# Redesigning a nanobody against bacterial acylphosphatase

Target, bacterial acylphosphatase: MTATWQIVVHGLVQGVGFRAACVVEARRIGLAGWVRNRRDGTVEAIAHGEAEQLLALCEWMRQGPPGAQVSSCDVDRTWVAELPLKGFEQRASI

Starting nanobody, numbered sequentially along the chain: QVQLVESGGGLVQAGGSLRLSCAASGSEHDFEAMGWYRQAPGKQRELVAAISRSALNIYADSVKGRFTLSRDNAKNTVYLQMNSLKPEDTAVYYCNVLGGGSYWGQGTQVTVSS

The predicted pose of the binder on its target:
């Protein structure tokens, strides 16, 4: 059974290659969705797939790429995507 | 190749307990995530619980507070402690692991009598 999660990481997470690394990792795992920077300094991912795939992405995002310092990782497991998700991509910051 | 050995299923009265085990072996030794699904007759397979390498977890709402998932990374084994069992928990329980690919066990039957 698939689900869509919103994952938001806080800390030193922007300007460290987080989004590019997240795209690579999410594609390796096999998730659909996207990642972006937010104006509040966080990185937000919307990911769709099986529970174990989603947990694997969360596990990776809690560490991030070299240079990242993640202070917290918030997960909303009740997220409802309004559009079909295909592939995994970086989206424009907001 | 990954091989999964599931055990611990059986027949139990309502209110009883069972402990399921899934031991994973093969070329992959450090599984990213492991979990349990179940399928009752005439129903779709559904998630029961899953756990990451660092013990991040998720449970189906129907089992929260009654089931506890844990893993022993040294043994590549995941455990599902099922307490306060109900007839609605009757299903074939399948182990699933993620590590280089997704792998499924053959299933173990859990039957809860009223």
């Amino acid at each position: 059974m698939t689900a869509t999660w919103q994952i938001v990481v806080h800390g030193l997470v922007q300007g460290v290659g987080f989004r590019a690394a997240c795209v690579v990792e999410a594609r390796r795992i096999g998730l659909a969705g996207w990642v972006r920077n937010r104006r509040d300094g966080t990185v937000e991912a919307i990911a769709h797939g099986e529970a174990e795939q989603l947990l694997a992405l969360c596990e990776w995002m809690r560490q991030g790429p070299p240079g990242a310092q993640v202070s917290s990782c918030d997960v909303d497991r009740t997220w409802v995507a309004e559009l079909p998700l295909k592939g995994f991509e970086q989206r424009a910051s907001i | 190749q990954v091989q999964l050995v599931e055990s611990g299923g059986g027949l139990v009265q309502a209110g009883g307990s069972l402990r399921l085990s899934c031991a994973a072996s093969g070329s992959e030794h450090d599984f990213e995530a492991m979990g349990w699904y179940r399928q009752a007759p005439g129903k779709q397979r559904e998630l029961v619980a899953a756990i990451s390498r660092s013990a991040l977890n998720i449970y189906a709402d129907s089992v929260k507070g009654r089931f506890t998932l844990s893993r022993d990374n040294a043994k590549n084994t995941v455990y599902l402690q099922m307490n306060s069992l109900k007839p609605e928990d009757t299903a074939v329980y399948y182990c699933n692991v993620l590590g280089g690919g997704s792998y499924w066990g053959q299933g173990t039957q859990v039957t809860v009598s009223s």

All structures and binding effects here are model predictions, and experiments might show something different.

## p.Ala50Leu/p.Ser54His/p.Ile58Tyr

The first mutant altered the binder's CDR2. There, Ala50 grazed target Ala51 and Leu55, Ser54 hydrogen-bonded to target Glu59, and Ile58 packed against target Trp5 and Arg77. It ranked far worse than the starting design, which remained the incumbent. No reliable pose emerged. Every replacement was larger, so crowding was a plausible cause.

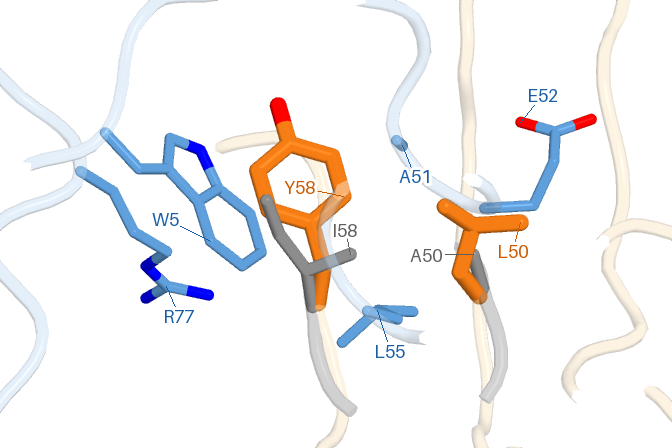
The p.Ile58Tyr/p.Ala50Leu changes, overlaid on the earlier pose near target Trp5, Ala51, Leu55 and Arg77, with old side chains gray, new ones orange and target residues blue. Throughout, dashed lines are the polar contacts of just the one model drawn; the text goes by what most predictions agree on, which may be fewer bonds.

## p.Ile58Gln/p.Leu98Thr

Binder Ile58, beside target Trp5, changed together with CDR3's Leu98, which rested on target Glu52 and Gln53. The pair was expected to hurt binding badly, and the mutant could not be placed with confidence. Both changes made hydrophobic side chains polar, probably at the expense of packing.

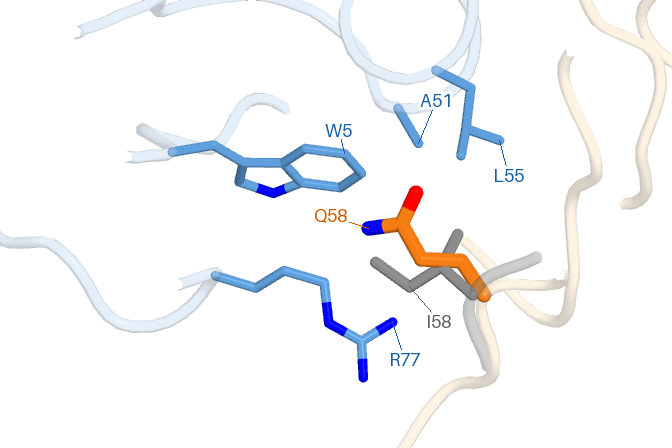
The p.Ile58Gln change on the earlier pose, near target Trp5, Ala51, Leu55 and Arg77.

## p.Glu32Asp/p.Leu98Met

In CDR1, Glu32 formed a salt bridge with target Arg28 but also lay near the like-charged target Glu25. It was shortened, and binder Leu98, on target Glu52 and Gln53, became methionine. This mutant ranked far worse and had no dependable pose. The original contacts did not explain so large a fall from such conservative changes.

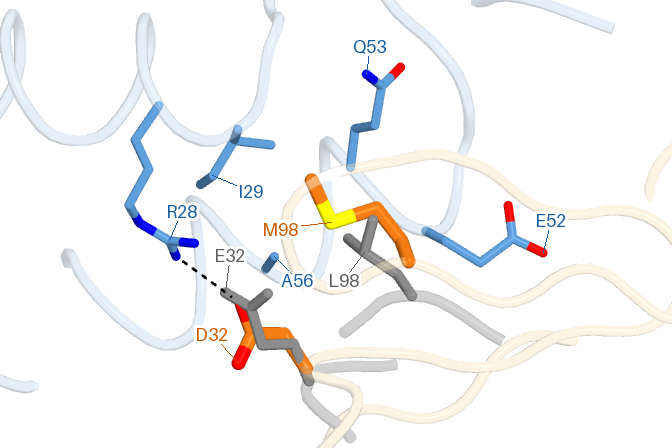
The p.Leu98Met/p.Glu32Asp changes, with target Arg28, Glu52 and Gln53.

## p.Glu32Gln/p.Leu98Thr

Here binder Glu32, the partner of target Arg28, lost its charge, while threonine replaced Leu98 against target Glu52 and Gln53. The ranking dropped steeply, and the binding mode was unresolved. Threonine may have covered too little surface, though neither change was tested alone.

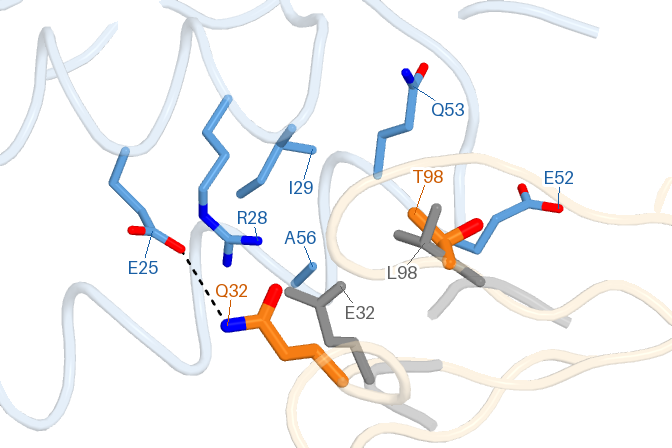
The p.Glu32Gln/p.Leu98Thr changes, with target Glu25, Arg28, Glu52 and Gln53.

## p.Glu32His/p.Ala33Tyr

Rings replaced both binder Glu32, near target Arg28, and Ala33, which packed on target Glu52. They were expected to hurt severely, and no convincing complex formed. Alanine sat close to the target helix, where tyrosine may not have fitted.

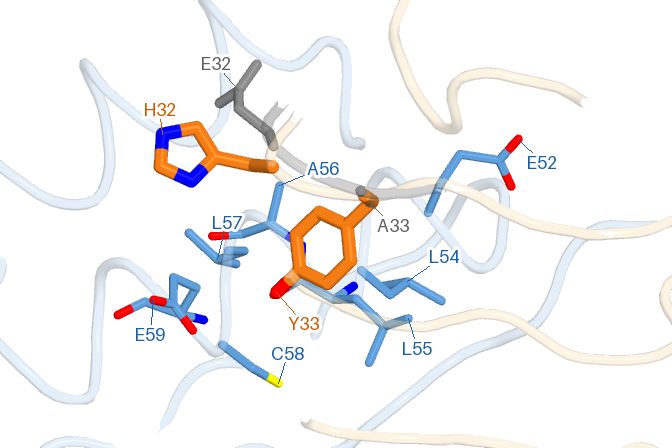
The p.Ala33Tyr/p.Glu32His changes on the earlier pose, near target Glu52, Leu55, Ala56 and Glu59.

## p.Asn57Phe/p.Leu98Arg

CDR2's Asn57 only brushed target Leu55 and Arg77, whereas binder Leu98 lay against target Glu52 and Gln53. Their replacement ranked far worse and left the pose uncertain. Arginine might in principle have paired with the glutamate, but a nearby opposite charge does not necessarily make up for lost hydrophobic packing.

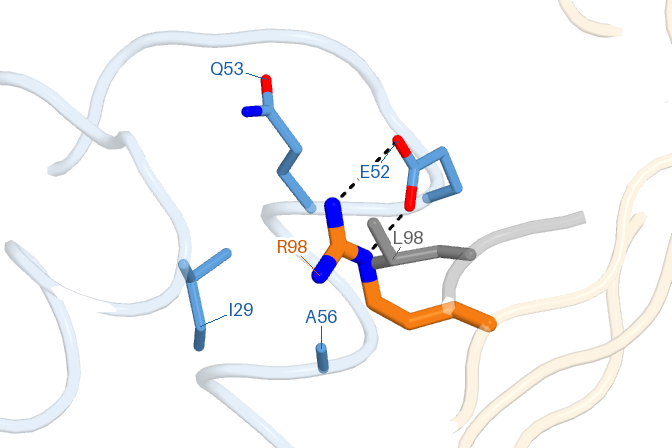
The p.Leu98Arg change, with target Ile29, Glu52, Gln53 and Ala56.

## p.Ser52Leu/p.Ser54Arg

Both of these CDR2 serines hydrogen-bonded to target Glu59. Exchanging them was expected to hurt greatly, and the mutant found no trustworthy pose. Small hydroxyls suit a carboxylate at close range. Leucine could offer no such bond, and arginine was probably too long to reproduce it.

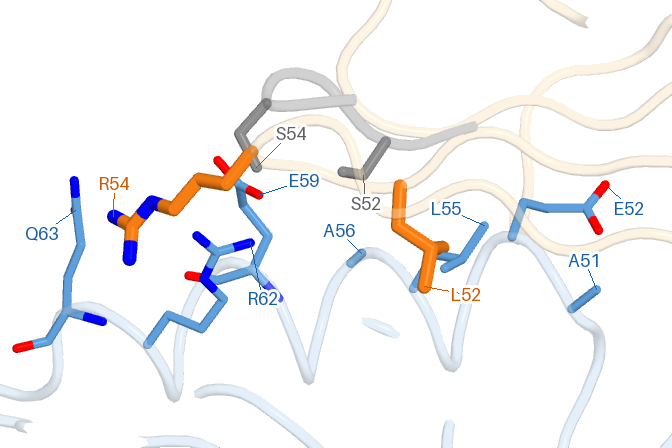
The p.Ser52Leu/p.Ser54Arg changes on the earlier pose, near target Leu55, Glu59 and Arg62.

## p.Ser52Gly/p.Tyr59Leu

This mutant removed the binder's Ser52 hydroxyl from target Glu59 and replaced CDR2's Tyr59, which scarcely reached target Arg77. It ranked far below the incumbent, with no reliable docking. The lost hydrogen bond need not have been responsible, since the tyrosine may have supported the nanobody's own structure.

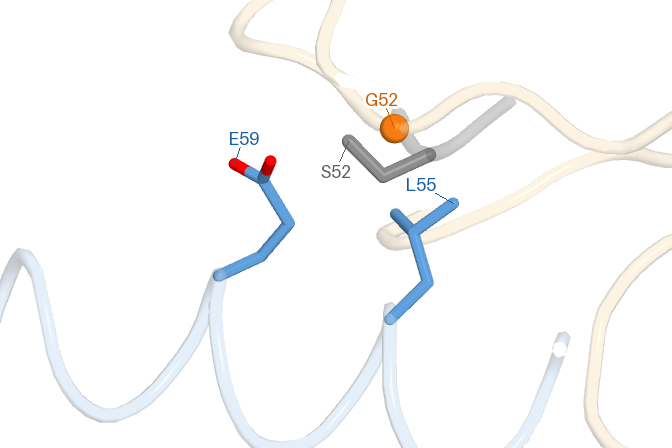
The p.Ser52Gly change, with target Leu55 and Glu59.

## p.Ala33Asn/p.Leu98Lys

Binder Ala33 and Leu98 both packed on target Glu52, the leucine also reaching target Gln53. The mutant ranked much worse and could not be positioned confidently. These contacts seemed to call for surfaces that could lie against the glutamate's carbon chain, more than for partners to its charge.

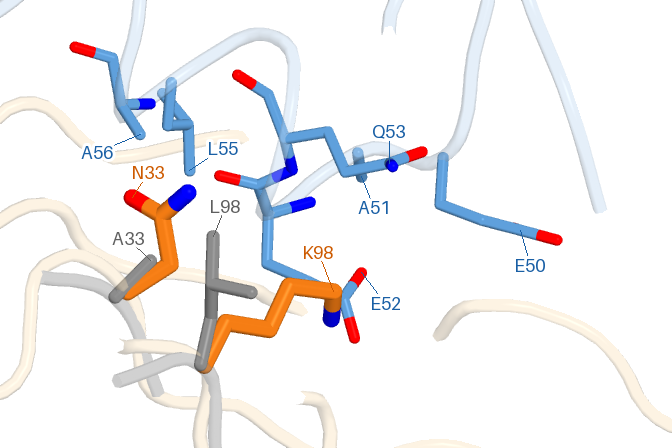
The p.Leu98Lys/p.Ala33Asn changes on the earlier pose, near target Glu52, Gln53, Leu55 and Ala56.

## p.Glu32Gln/p.Ala50Gly

Neutralizing binder Glu32, beside target Arg28 and Glu25, was combined with trimming Ala50, which lightly touched target Ala51 and Leu55. A large penalty was predicted, and no pose was convincing. Glycine might have loosened the base of CDR2, but the contacts gave no clear explanation.

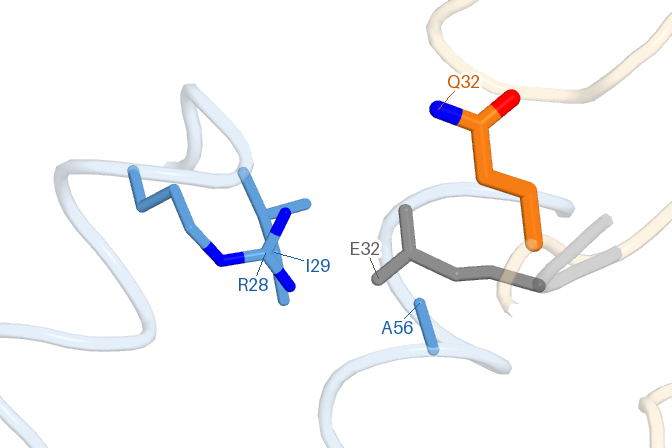
The p.Glu32Gln change on the earlier pose, near target Arg28, Ile29 and Ala56.

## p.Ala33Asn/p.Ser54Gln/p.Ile58Tyr

These changes affected binder Ala33 on target Glu52, Ser54 on target Glu59, and Ile58 on target Trp5 and Arg77. Together they ranked far worse than the starting design, still the incumbent. The pose was indeterminate. Added bulk or polarity at any of these close contacts could have been responsible.

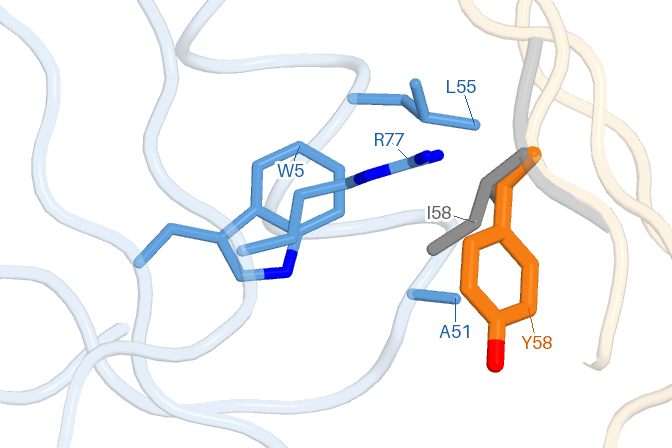
The p.Ile58Tyr change on the earlier pose, near target Trp5, Ala51, Leu55 and Arg77.

## p.Ala33Val/p.Ile58Val/p.Leu98Tyr

Binder Ala33 had packed on target Glu52, Ile58 on target Trp5 and Arg77, and Leu98 on target Glu52 and Gln53. This mutant ranked better and became the incumbent.

Val33 kept target Glu52 and reached target Leu55 and Ala56. Val58 retained the isoleucine's contacts and added target Leu55. Tyr98 stayed on target Glu52 but exchanged target Gln53 for Ala56. Framework Tyr37 lost its packing on target Glu52.

Better coverage of the helix's hydrophobic face was the likely benefit, though no single change could be credited. Compact, nonpolar valine may have fitted where tyrosine and the amides had not, while at binder position 98 a ring perhaps offered a broader surface than the earlier replacements.

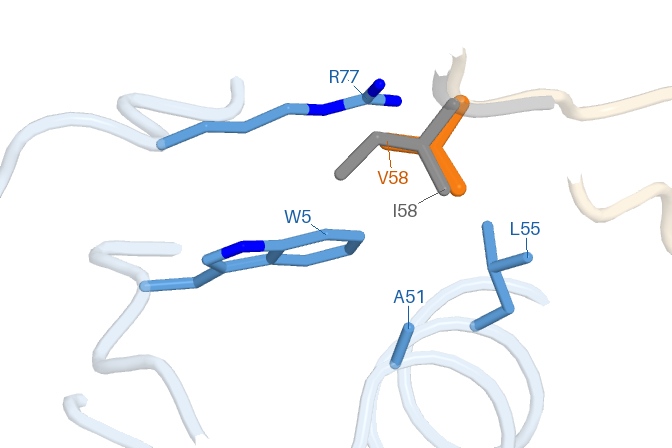
The p.Ile58Val change, with target Trp5, Ala51, Leu55 and Arg77.

## p.Ser52Gly/p.Asn96Ser

In the new incumbent, binder Ser52 packed on and hydrogen-bonded to target Glu59, and CDR3's Asn96 just grazed target Glu52. The mutant ranked about level, so neither change was kept.

Gly52 only skimmed target Leu55 and Glu59, and Ser96 made no steady contact. The backbone of binder Arg53 gained a hydrogen bond to target Glu59, Ser54 met target Arg62, and Leu56 shifted from target Arg62 to Leu55. Binder Glu32 lost its salt bridge, and framework Leu47 left target Ala51. The backbone bond may have compensated, making the Ser52 hydroxyl dispensable in this background.

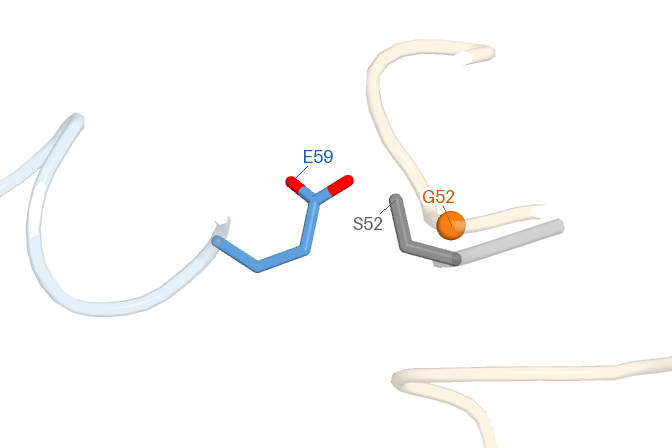
The p.Ser52Gly change, with target Glu59.

## p.Asn96Leu/p.Ser102Asn

Binder Asn96 and Ser102, both in CDR3, made only glancing contact with target Glu52. Changing them was expected to help greatly, and both changes were carried forward. Leu96 packed on target Glu52, while Asn102 remained marginal and binder Val58 lost its packing on target Arg77. The leucine's larger nonpolar surface was the likelier source of the gain, consistent with serine making no contact there, but it was not isolated.

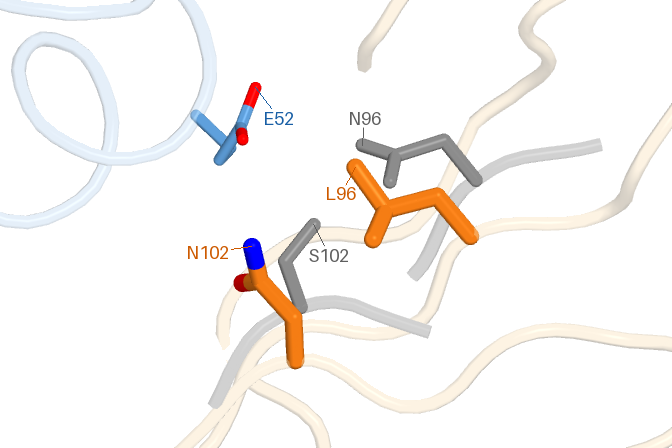
The p.Asn96Leu/p.Ser102Asn changes, with target Glu52.

## p.Ser54Gly/p.Leu56Val

Binder Ser54 hydrogen-bonded to target Glu59 through both backbone and side chain, and its CDR2 neighbor Leu56 packed on target Cys58 and Arg62. Shrinking both ranked far worse, and the incumbent stood.

Gly54 kept only the backbone bond. Val56 held target Arg62 but traded target Cys58 for Leu55, and binder Val58 came off target Trp5. Losing the hydroxyl was a plausible cause, since every mutant lacking Ser54 had fared badly, although the shorter Val56 could also have contributed.

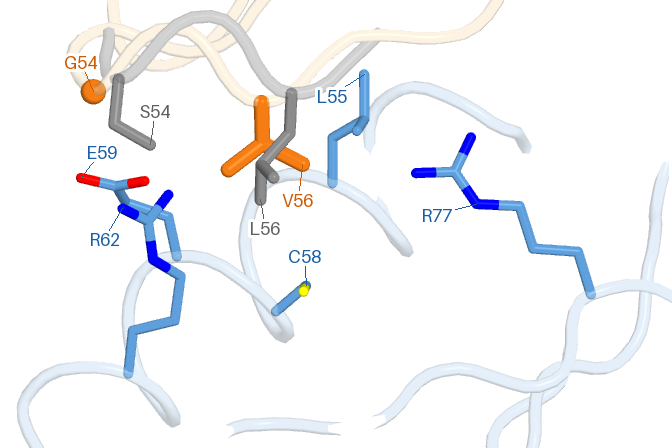
The p.Leu56Val/p.Ser54Gly changes, with target Leu55, Cys58, Glu59 and Arg62.

## p.Asp30Arg/p.Glu32Pro

CDR1's Asp30 had no steady target contact, while binder Glu32 still bridged to target Arg28 and lay near target Glu25. The mutant ranked better and replaced the incumbent.

Arg30 made no steady contact either, and Pro32 merely brushed target Glu59. Elsewhere, binder Tyr37 regained packing on target Glu52, Ser54 met target Arg62, Leu56 moved from target Arg62 to Leu55, and Tyr98 lost its packing on target Glu52.

The salt bridge thus appeared expendable. Earlier mutants that neutralized Glu32 had ranked poorly, albeit with other changes, so relief of repulsion was an incomplete explanation. Proline may have stiffened the loop, or arginine may have complemented the acidic target surface from a distance.

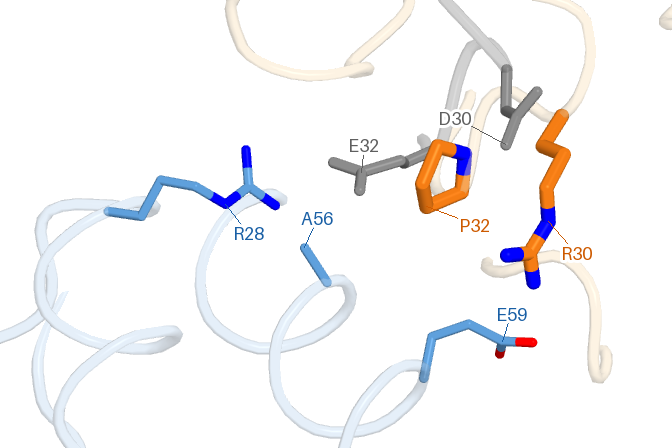
The p.Glu32Pro/p.Asp30Arg changes, with target Arg28, Ala56 and Glu59.

## p.Asp30Arg/p.Glu32Pro/p.Ala33Val/p.Ile58Val/p.Asn96Leu/p.Leu98Tyr/p.Ser102Asn

This combination was the best design overall. It ranked far better than the start and had a confidently predicted interface.

Final nanobody: QVQLVESGGGLVQAGGSLRLSCAASGSEHRFPVMGWYRQAPGKQRELVAAISRSALNVYADSVKGRFTLSRDNAKNTVYLQMNSLKPEDTAVYYCLVYGGGNYWGQGTQVTVSS

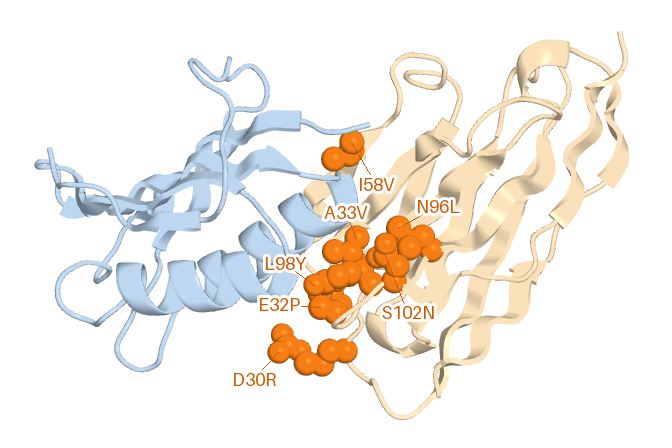
The final complex, with the target pale blue, the binder pale orange and side chains that differ from the start as orange spheres.

The predictions favored a binder that closely covered the target helix from Ala51 to Arg62. Its hydrophobic face took compact aliphatic side chains: binder Val33 on target Leu55 and Ala56, Leu47 on target Ala51, Leu56 on target Leu55 and Cys58, and Val58 between the helix and target Trp5. Binder Tyr98 supplied a ring against target Ala56.

The helix's glutamates served as anchors. Target Glu52 took packing from binder Val33, Tyr37 and Leu96, with hydrogen bonds from Tyr37 and, in the final model, Asn102. Target Glu59 suited the small hydroxyls of binder Ser52 and Ser54, of which Ser54 seemed the more important. The backbone of binder Asn57 added a hydrogen bond to target Arg77, and the best design needed no salt bridge to target Arg28.

Because changes always came in groups, the cautions were tentative. The predictions disfavored bulky or polar residues at binder positions 33 and 58, threonine or long flexible side chains at 98, and replacing Ala50 or Ser54. They favored close shape fit and short-range hydrogen bonds over long basic side chains placed directly against the target's glutamates.